Target, a DUF523 domain-containing protein from Thermoprotei: MSNLDKRGRAVAVVAHCLLNQNSVVKPLASHEGMVTSLVEFLARQGYGLVQLPCPEALYLGMRRWWMSKEQYDTESYREFSRRLLEPYVKLLAELARDGCTYVVLGVRGSPSCAAETTTSNPSWSGEPRADKHPPSAKVSGRGVFMEELLRMLKERGLPHPLAVLDVDHREVSEKGLPESLVVTLSRKT

Starting minibinder: MPREKLSREEFERVFREAQETARRLFKILQENSRDLELIQRLNEAYYDLFMLLIETNPDEFFR

Predicted starting complex, target first:
């Protein structure tokens, strides 16, 4: 019976832009489309992928620029985020009930999708110019959308994700997957 | 009277202050509406304004 069903029961919940760099705020895309080394690795490890929606593109559109967490930290955006996340949390609840484990992969530095390190600066209103760098504002913490996701998972009684990690897709484009990420997410010998 | 001129540093500061004011107003307005289309149109209006300002004074902006 077990040989007839090949499901691995391991799920990677991924921020939208890790699978679609076209949605990344301009000019921060580091890949043409997918973060391919991450996708290939997850495939080899037997993960199924759940791609989250891009809350920034759906809320503000593609004509937006890089901003801090404080710009997104409104009840309007949080309520919108919860509405986007509801079907995904429902799906993850069903998968978890069927014995799936899951990990959550955010985007390092994102005001919305960071899992571990976000961009927070109360006095910075964002940067529309492509050749300027934001002030140094990376802080330990989660983006607004990621906060709502993890709160909703907890509120609905899902088991904890096995890992909650950031992907730095610029660093990946330059140096490949970090060893720590590979070690944490490996399922196969 | 000669026209007021800004150094690059002064222009940068004034530009950032204008951005902050616009984003602050946008934040207040979005908290009084849940109309997604209106929110997106307001954001695009702010985006287009500041992109046009960048185009109007490129030497002050891109140096």
């Amino acid at each position: 019976m077990s040989n007839l069903d090949k499901r691995g029961r391991a799920v990677a919940v991924v921020a939208h832009c890790l699978l679609n760099q076209n949605s990344v705020v301009k000019p921060l895309a580091s890949h043409e489309g997918m973060v391919t080394s991450l996708v290939e690795f997850l495939a080899r490890q037997g993960y199924g992928l759940v791609q989250l929606p891009c809350p920034e593109a759906l809320y503000l559109g593609m004509r937006r620029w890089w901003m801090s967490k404080e710009q997104y930290d409104t009840e309007s955006y949080r309520e919108f985020s919860r509405r986007l996340l509801e079907p995904y949390v429902k799906l993850l609840a069903e998968l978890a009930r069927d014995g799936c484990t899951y990990v959550v992969l955010g985007v390092r530095g994102s005001p919305s999708c960071a899992a571990e390190t976000t961009t927070s600066n109360p006095s910075w209103s964002g940067e529309p110019r492509a050749d300027k760098h934001p002030p140094s504002a990376k802080v330990s913490g989660r983006g607004v959308f990621m906060e709502e996701l993890l709160r909703m998972l907890k509120e609905r009684g899902l088991p904890h994700p096995l890992a909650v990690l950031d992907v730095d897709h610029r660093e990946v484009s330059e140096k490949g997957l970090p060893e720590s990420l590979v070690v944490t997410l490996s399922r196969k010998t | 009277m000669p026209r007021e001129k800004l150094s690059r540093e002064e222009f940068e500061r004034v530009f950032r202050e204008a951005q902050e004011t616009a984003r602050r107003l946008f934040k207040i307005l979005q908290e009084n509406s849940r109309d997604l289309e209106l929110i997106q149109r307001l954001n695009e209006a702010y985006y287009d304004l500041f992109m046009l300002l960048i185009e109007t004074n490129p030497d002050e902006f891109f140096r």

The target site combined hydrophobic patches (Tyr59, Leu60 and Phe80; Trp65 and Pro128) with exposed loop backbone and charged residues such as Arg63, Glu79 and Arg129. The 63-residue binder covered it with two helices and their connecting loop. All structures and binding outcomes here were computed, and none was measured. Each candidate mutated the binder that was then the running best.

## Candidate 1: position 30

Isoleucine in place of Gln30 ranked worse than the start. On helix 1, the glutamine had hydrogen-bonded to target Tyr59 and rested against it and Thr74. Isoleucine cannot make that bond, a plausible cost, though the variant could not be placed reliably.

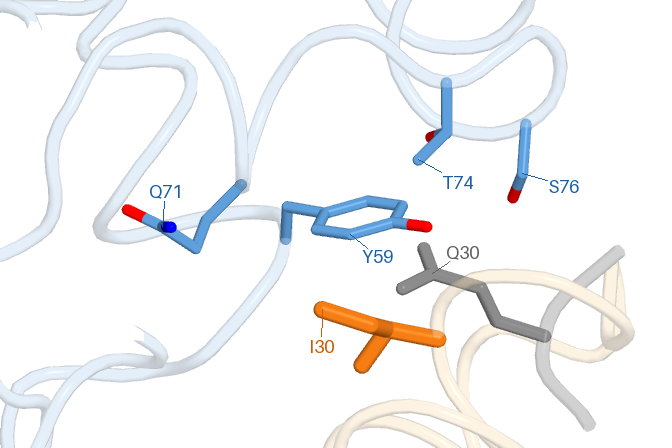
Isoleucine (orange) in place of Gln30 (gray), with target Tyr59, Gln71, Thr74 and Ser76 in blue. Throughout, dashed lines are the polar contacts of just the one model drawn; the text goes by what most predictions agree on, which may be fewer bonds.

## Candidate 2: position 12

Valine in place of Glu12 was expected to hurt. This helix 1 glutamate had formed a salt bridge with target Arg129, which an uncharged valine cannot do. The starting design may have relied on that pairing, but the variant's pose was uncertain.

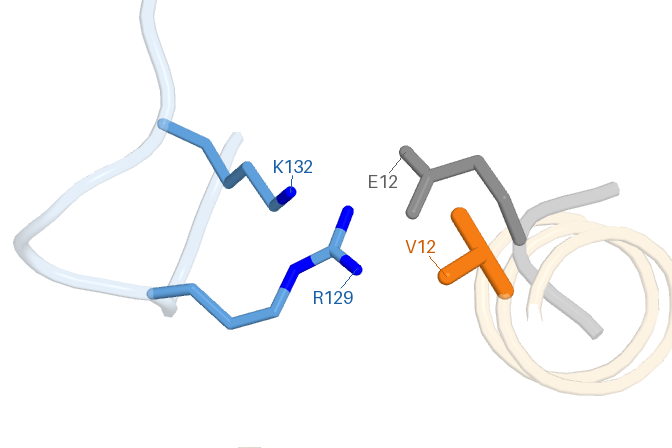
Valine in place of Glu12, overlaid on the earlier pose, with target Arg129 and Lys132.

## Candidate 3: position 40

With valine in place of Gln40, predicted affinity fell. The glutamine had reached from helix 2 to target Tyr59 and Leu60. Valine is shorter and less suited to helices, either of which might matter; no trustworthy pose emerged to settle it.

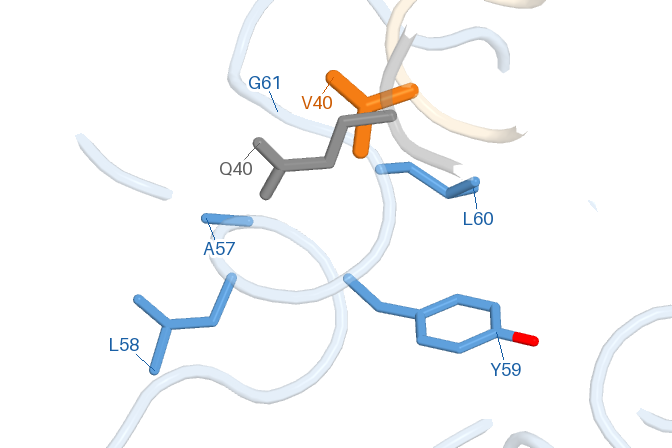
Valine in place of Gln40, with target Tyr59, Leu60 and Gly61.

## Candidate 4: position 19

Isoleucine in place of Gln19 ranked worse, leaving the start as the running best. This helix 1 glutamine had touched target Pro128 and hydrogen-bonded to the Gly126 backbone. Losing the polar group may explain the result, although isoleucine's contacts could not be established.

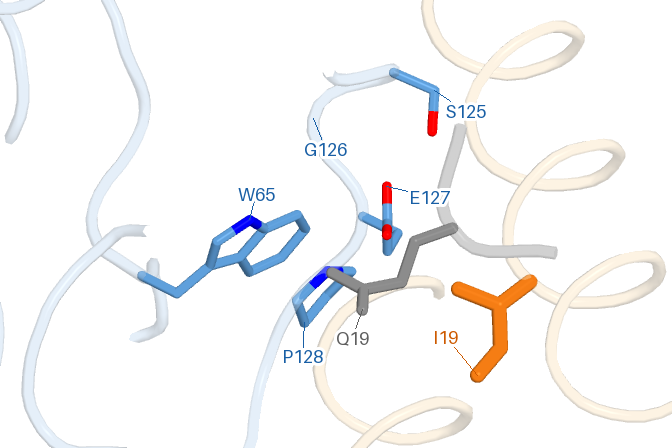
Isoleucine in place of Gln19, with target Trp65, Gly126 and Pro128.

## Candidate 5: position 43

With serine in place of Asn43, predicted affinity rose, and the mutation was kept. On helix 2, asparagine had hydrogen-bonded to the backbone of target Leu60 and Arg63. Serine retained the latter bond and the packing against Leu60.

The smaller residue perhaps let the helices settle closer: binder Ala22 now met target Trp65, binder Gln40 met target Gly61, and binder Arg23 bonded to the backbone of target Pro122.

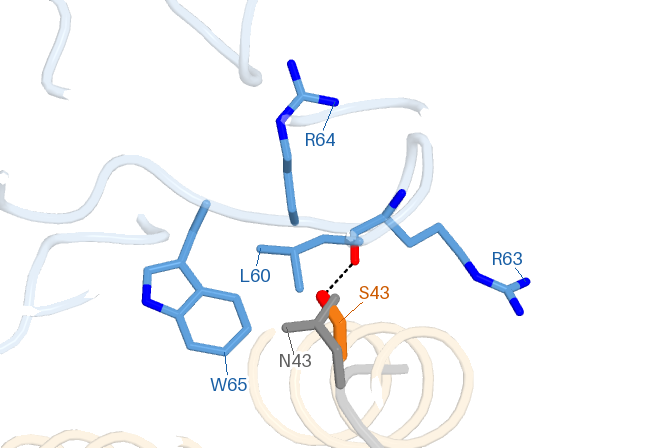
Serine in place of Asn43, with target Leu60, Arg63, Arg64 and Trp65.

## Candidate 6: position 63

Glutamine in place of the binder's own Arg63 ranked worse and was dropped. Neither terminal residue had a lasting target contact. Elsewhere, binder Gln30 lost a bond to the backbone of target Gln71, and binder Asp48 stopped packing against target Arg63. Nothing local explained those losses.

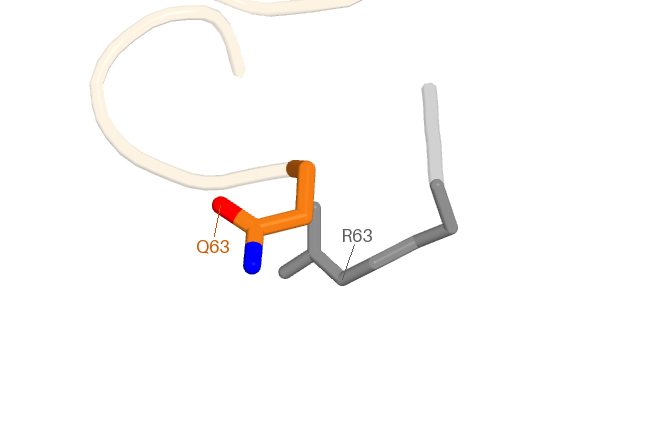
Glutamine in place of binder Arg63, with the old binder overlaid on the new pose and no target residue near enough to draw.

## Candidate 7: position 22

Glycine in place of Ala22 was expected to help and was carried forward. Removing this helix 1 methyl group ended its contact with target Trp65, and the pose shifted. Binder Phe26 gained target Gln71 and Gly126, and binder Leu29 reached target Tyr59. Meanwhile, the binder lost its Glu12 salt bridge, its Gln19 hydrogen bond and the contact from Arg23 to target Gln71.

Glycine usually destabilizes helices, so the benefit probably came from the new seating.

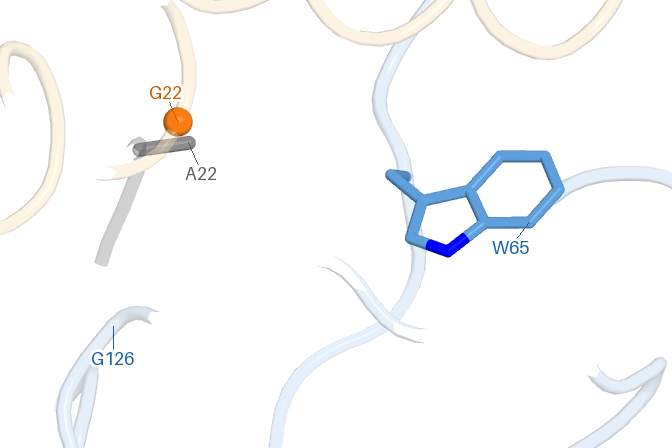
Glycine in place of Ala22, with target Trp65 and Gly126.

## Candidate 8: position 32

Glutamine in place of Asn32 ranked far worse and was discarded. From the connecting loop, asparagine had lain against target Glu75 and hydrogen-bonded to the backbone of Glu75 and Ser76. Glutamine held no steady contact, and the pose shifted, reversing the surrounding gains and losses of candidate 7. One extra methylene apparently put the amide out of register with the target backbone.

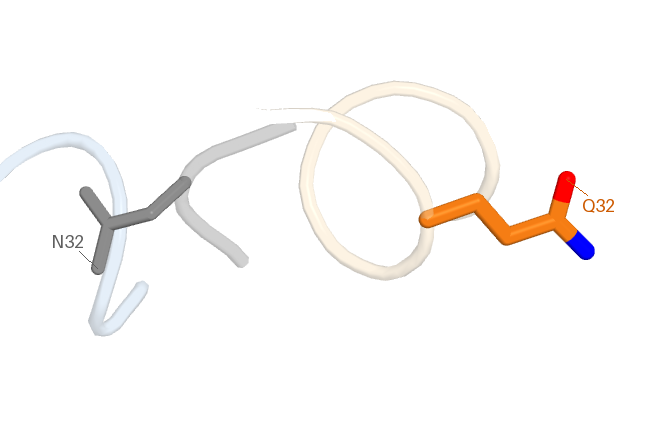
Glutamine in place of Asn32, with the old binder overlaid on the new pose and no target residue near enough to draw.

## Candidate 9: position 29

Methionine in place of Leu29 raised predicted affinity, giving a new running best. Leucine had touched target Tyr59 from helix 1; methionine reached both Tyr59 and Thr74, probably through its longer, flexible chain. That seemingly outweighed binder Arg34 approaching the like-charged target Arg83, and binder Tyr47 losing target Lys26.

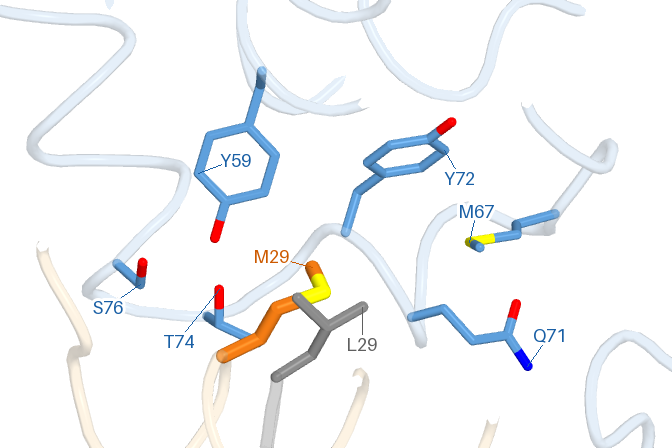
Methionine in place of Leu29, with target Tyr59, Tyr72 and Thr74.

## Candidate 10: positions 15 and 26

Tyrosine in place of Phe15, together with glutamine in place of Phe26, ranked about the same, so neither helix 1 mutation was kept. Position 15 exchanged packing against target Arg129 for a glancing contact with Ala130. Position 26 lost target Met67 but stayed against Gln71 and bonded to its backbone, while binder Leu25 gained target Leu60. These changes may have cancelled out.

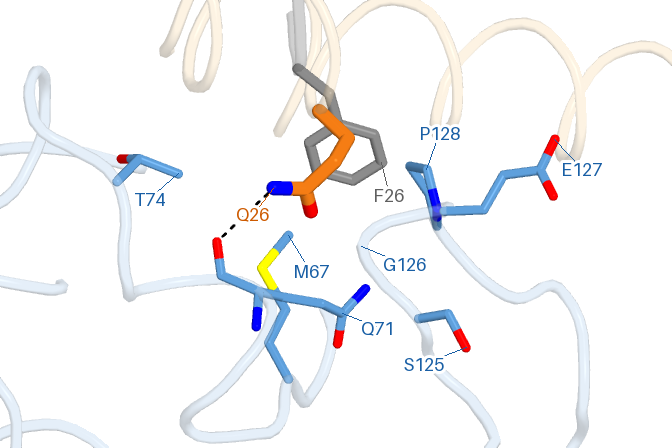
Glutamine in place of Phe26, with target Met67, Gln71, Ser125 and Gly126.

## Candidate 11: position 63

Glutamine in place of binder Arg63, now on the newer running best, left predicted affinity essentially unchanged and was not adopted. Arginine had no stable partner, and glutamine only grazed target Ala130 and Asp131. The earlier penalty therefore did not look like a general need for arginine.

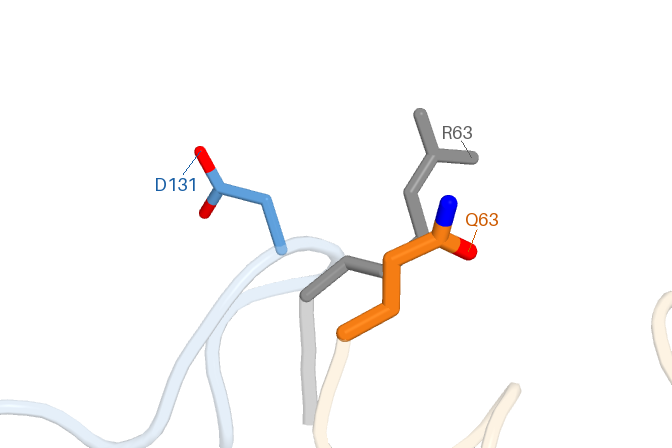
Glutamine in place of binder Arg63, with target Asp131.

## Candidate 12: positions 36 and 50

Tryptophan in place of Leu36, with leucine in place of Phe50, ranked better, and both helix 2 mutations were retained. Tryptophan kept target Tyr59 and Phe80 and added Ser76, its broad ring plausibly suiting that aromatic patch. Leucine preserved phenylalanine's contacts with target Trp65 and Pro128. Binder Phe15 and Gln19 also gained target Pro128, and binder Phe26 gained target Ser125. Neither mutation was tested alone, so credit could not be divided.

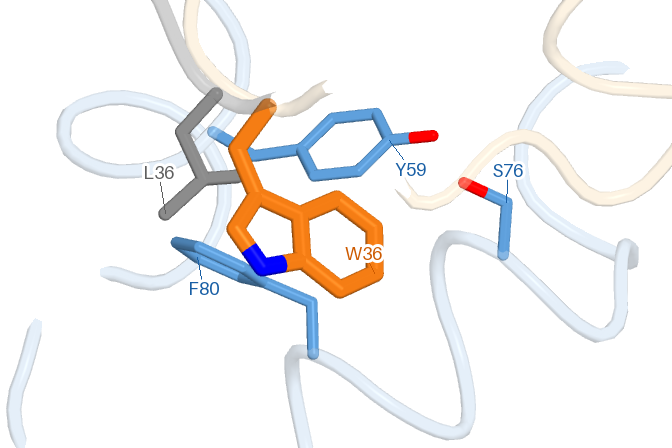
Tryptophan in place of Leu36, with target Tyr59, Ser76 and Phe80.

## Candidate 13: positions 23 and 26

Valine in place of Arg23, plus methionine in place of Phe26, was expected neither to help nor to hurt, and the running best stood. Arginine had lacked a steady contact; valine merely brushed target Ser125 and Gly126. Methionine kept target Met67, Gln71 and Ser125, trading Gly126 for Trp124. Changes elsewhere were mixed: for example, binder Leu25 gained target Met67 while binder Phe61 lost target Pro128.

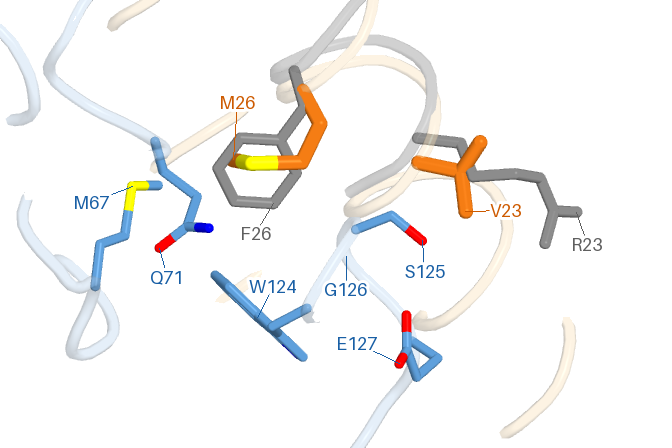
Methionine in place of Phe26 and valine in place of Arg23, with target Met67, Gln71, Trp124, Ser125 and Gly126.

## Candidate 14: position 26

Glutamine in place of Phe26, alone this time, ranked about level and was set aside. It retained target Gln71 and Ser125 but lost Met67 and Gly126, suggesting that this partly polar surface did not require an aromatic ring.

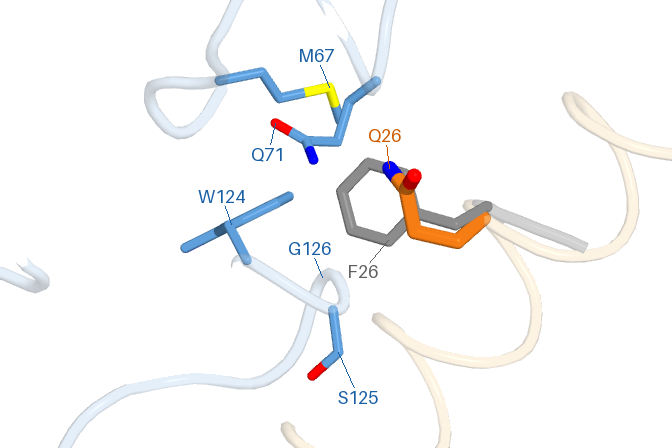
Glutamine in place of Phe26, with target Met67, Gln71, Trp124 and Ser125.

## Candidate 15: position 19

With glutamate in place of Gln19, predicted affinity held steady, and the mutation was not kept. Both residues leaned on target Pro128. With the original hydrogen bond already gone, a similar shape was apparently enough.

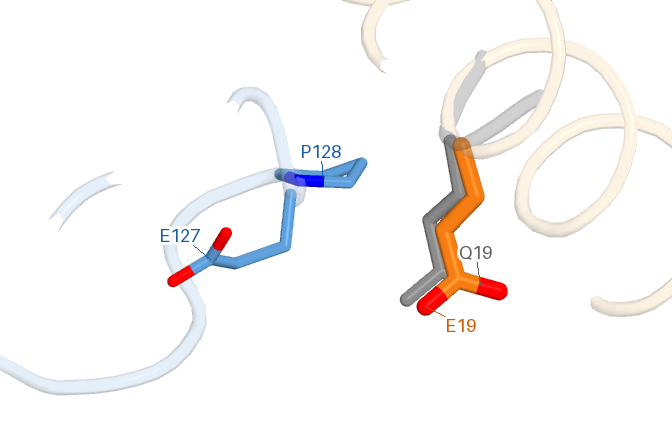
Glutamate in place of Gln19, with target Glu127 and Pro128.

## The final design

Candidate 12 was the overall best: MPREKLSREEFERVFREAQETGRRLFKIMQENSRDWELIQRLSEAYYDLLMLLIETNPDEFFR

It ranked far better than the start and had a confidently predicted interface, carrying the new residues Gly22, Met29, Trp36, Ser43 and Leu50.

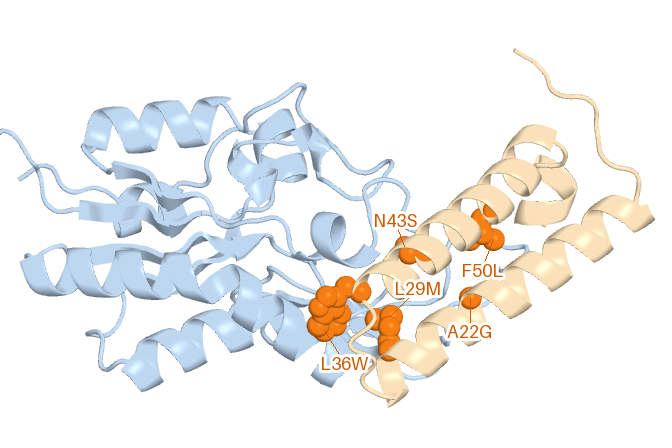
The final complex, with the target pale blue, the binder pale orange and side chains that differ from the start as orange spheres.

The predictions favored hydrophobic cover over both target patches: binder Met29, Trp36 and Ile39 around target Tyr59, and binder Phe15, Tyr46, Tyr47, Leu50, Ile54 and Phe61 across target Trp65 and Pro128. They also favored small binder residues, glycine at 22 and a hydrogen-bonding serine at 43, and a short amide at 32 against the backbone of target Glu75 and Ser76. Salt bridges joined binder Arg34 to target Glu79, and binder Glu44 and Asp48 to target Arg63, though these were never tested by mutation.

Binder position 26 tolerated glutamine or, in a double mutant, methionine, and position 19 accepted glutamate. The clearest thing to avoid was lengthening Asn32. The predictions also disfavored valine at 12 or 40 and isoleucine at 19 or 30, although those swaps of polar for branched hydrophobic residues were tried only on the starting design.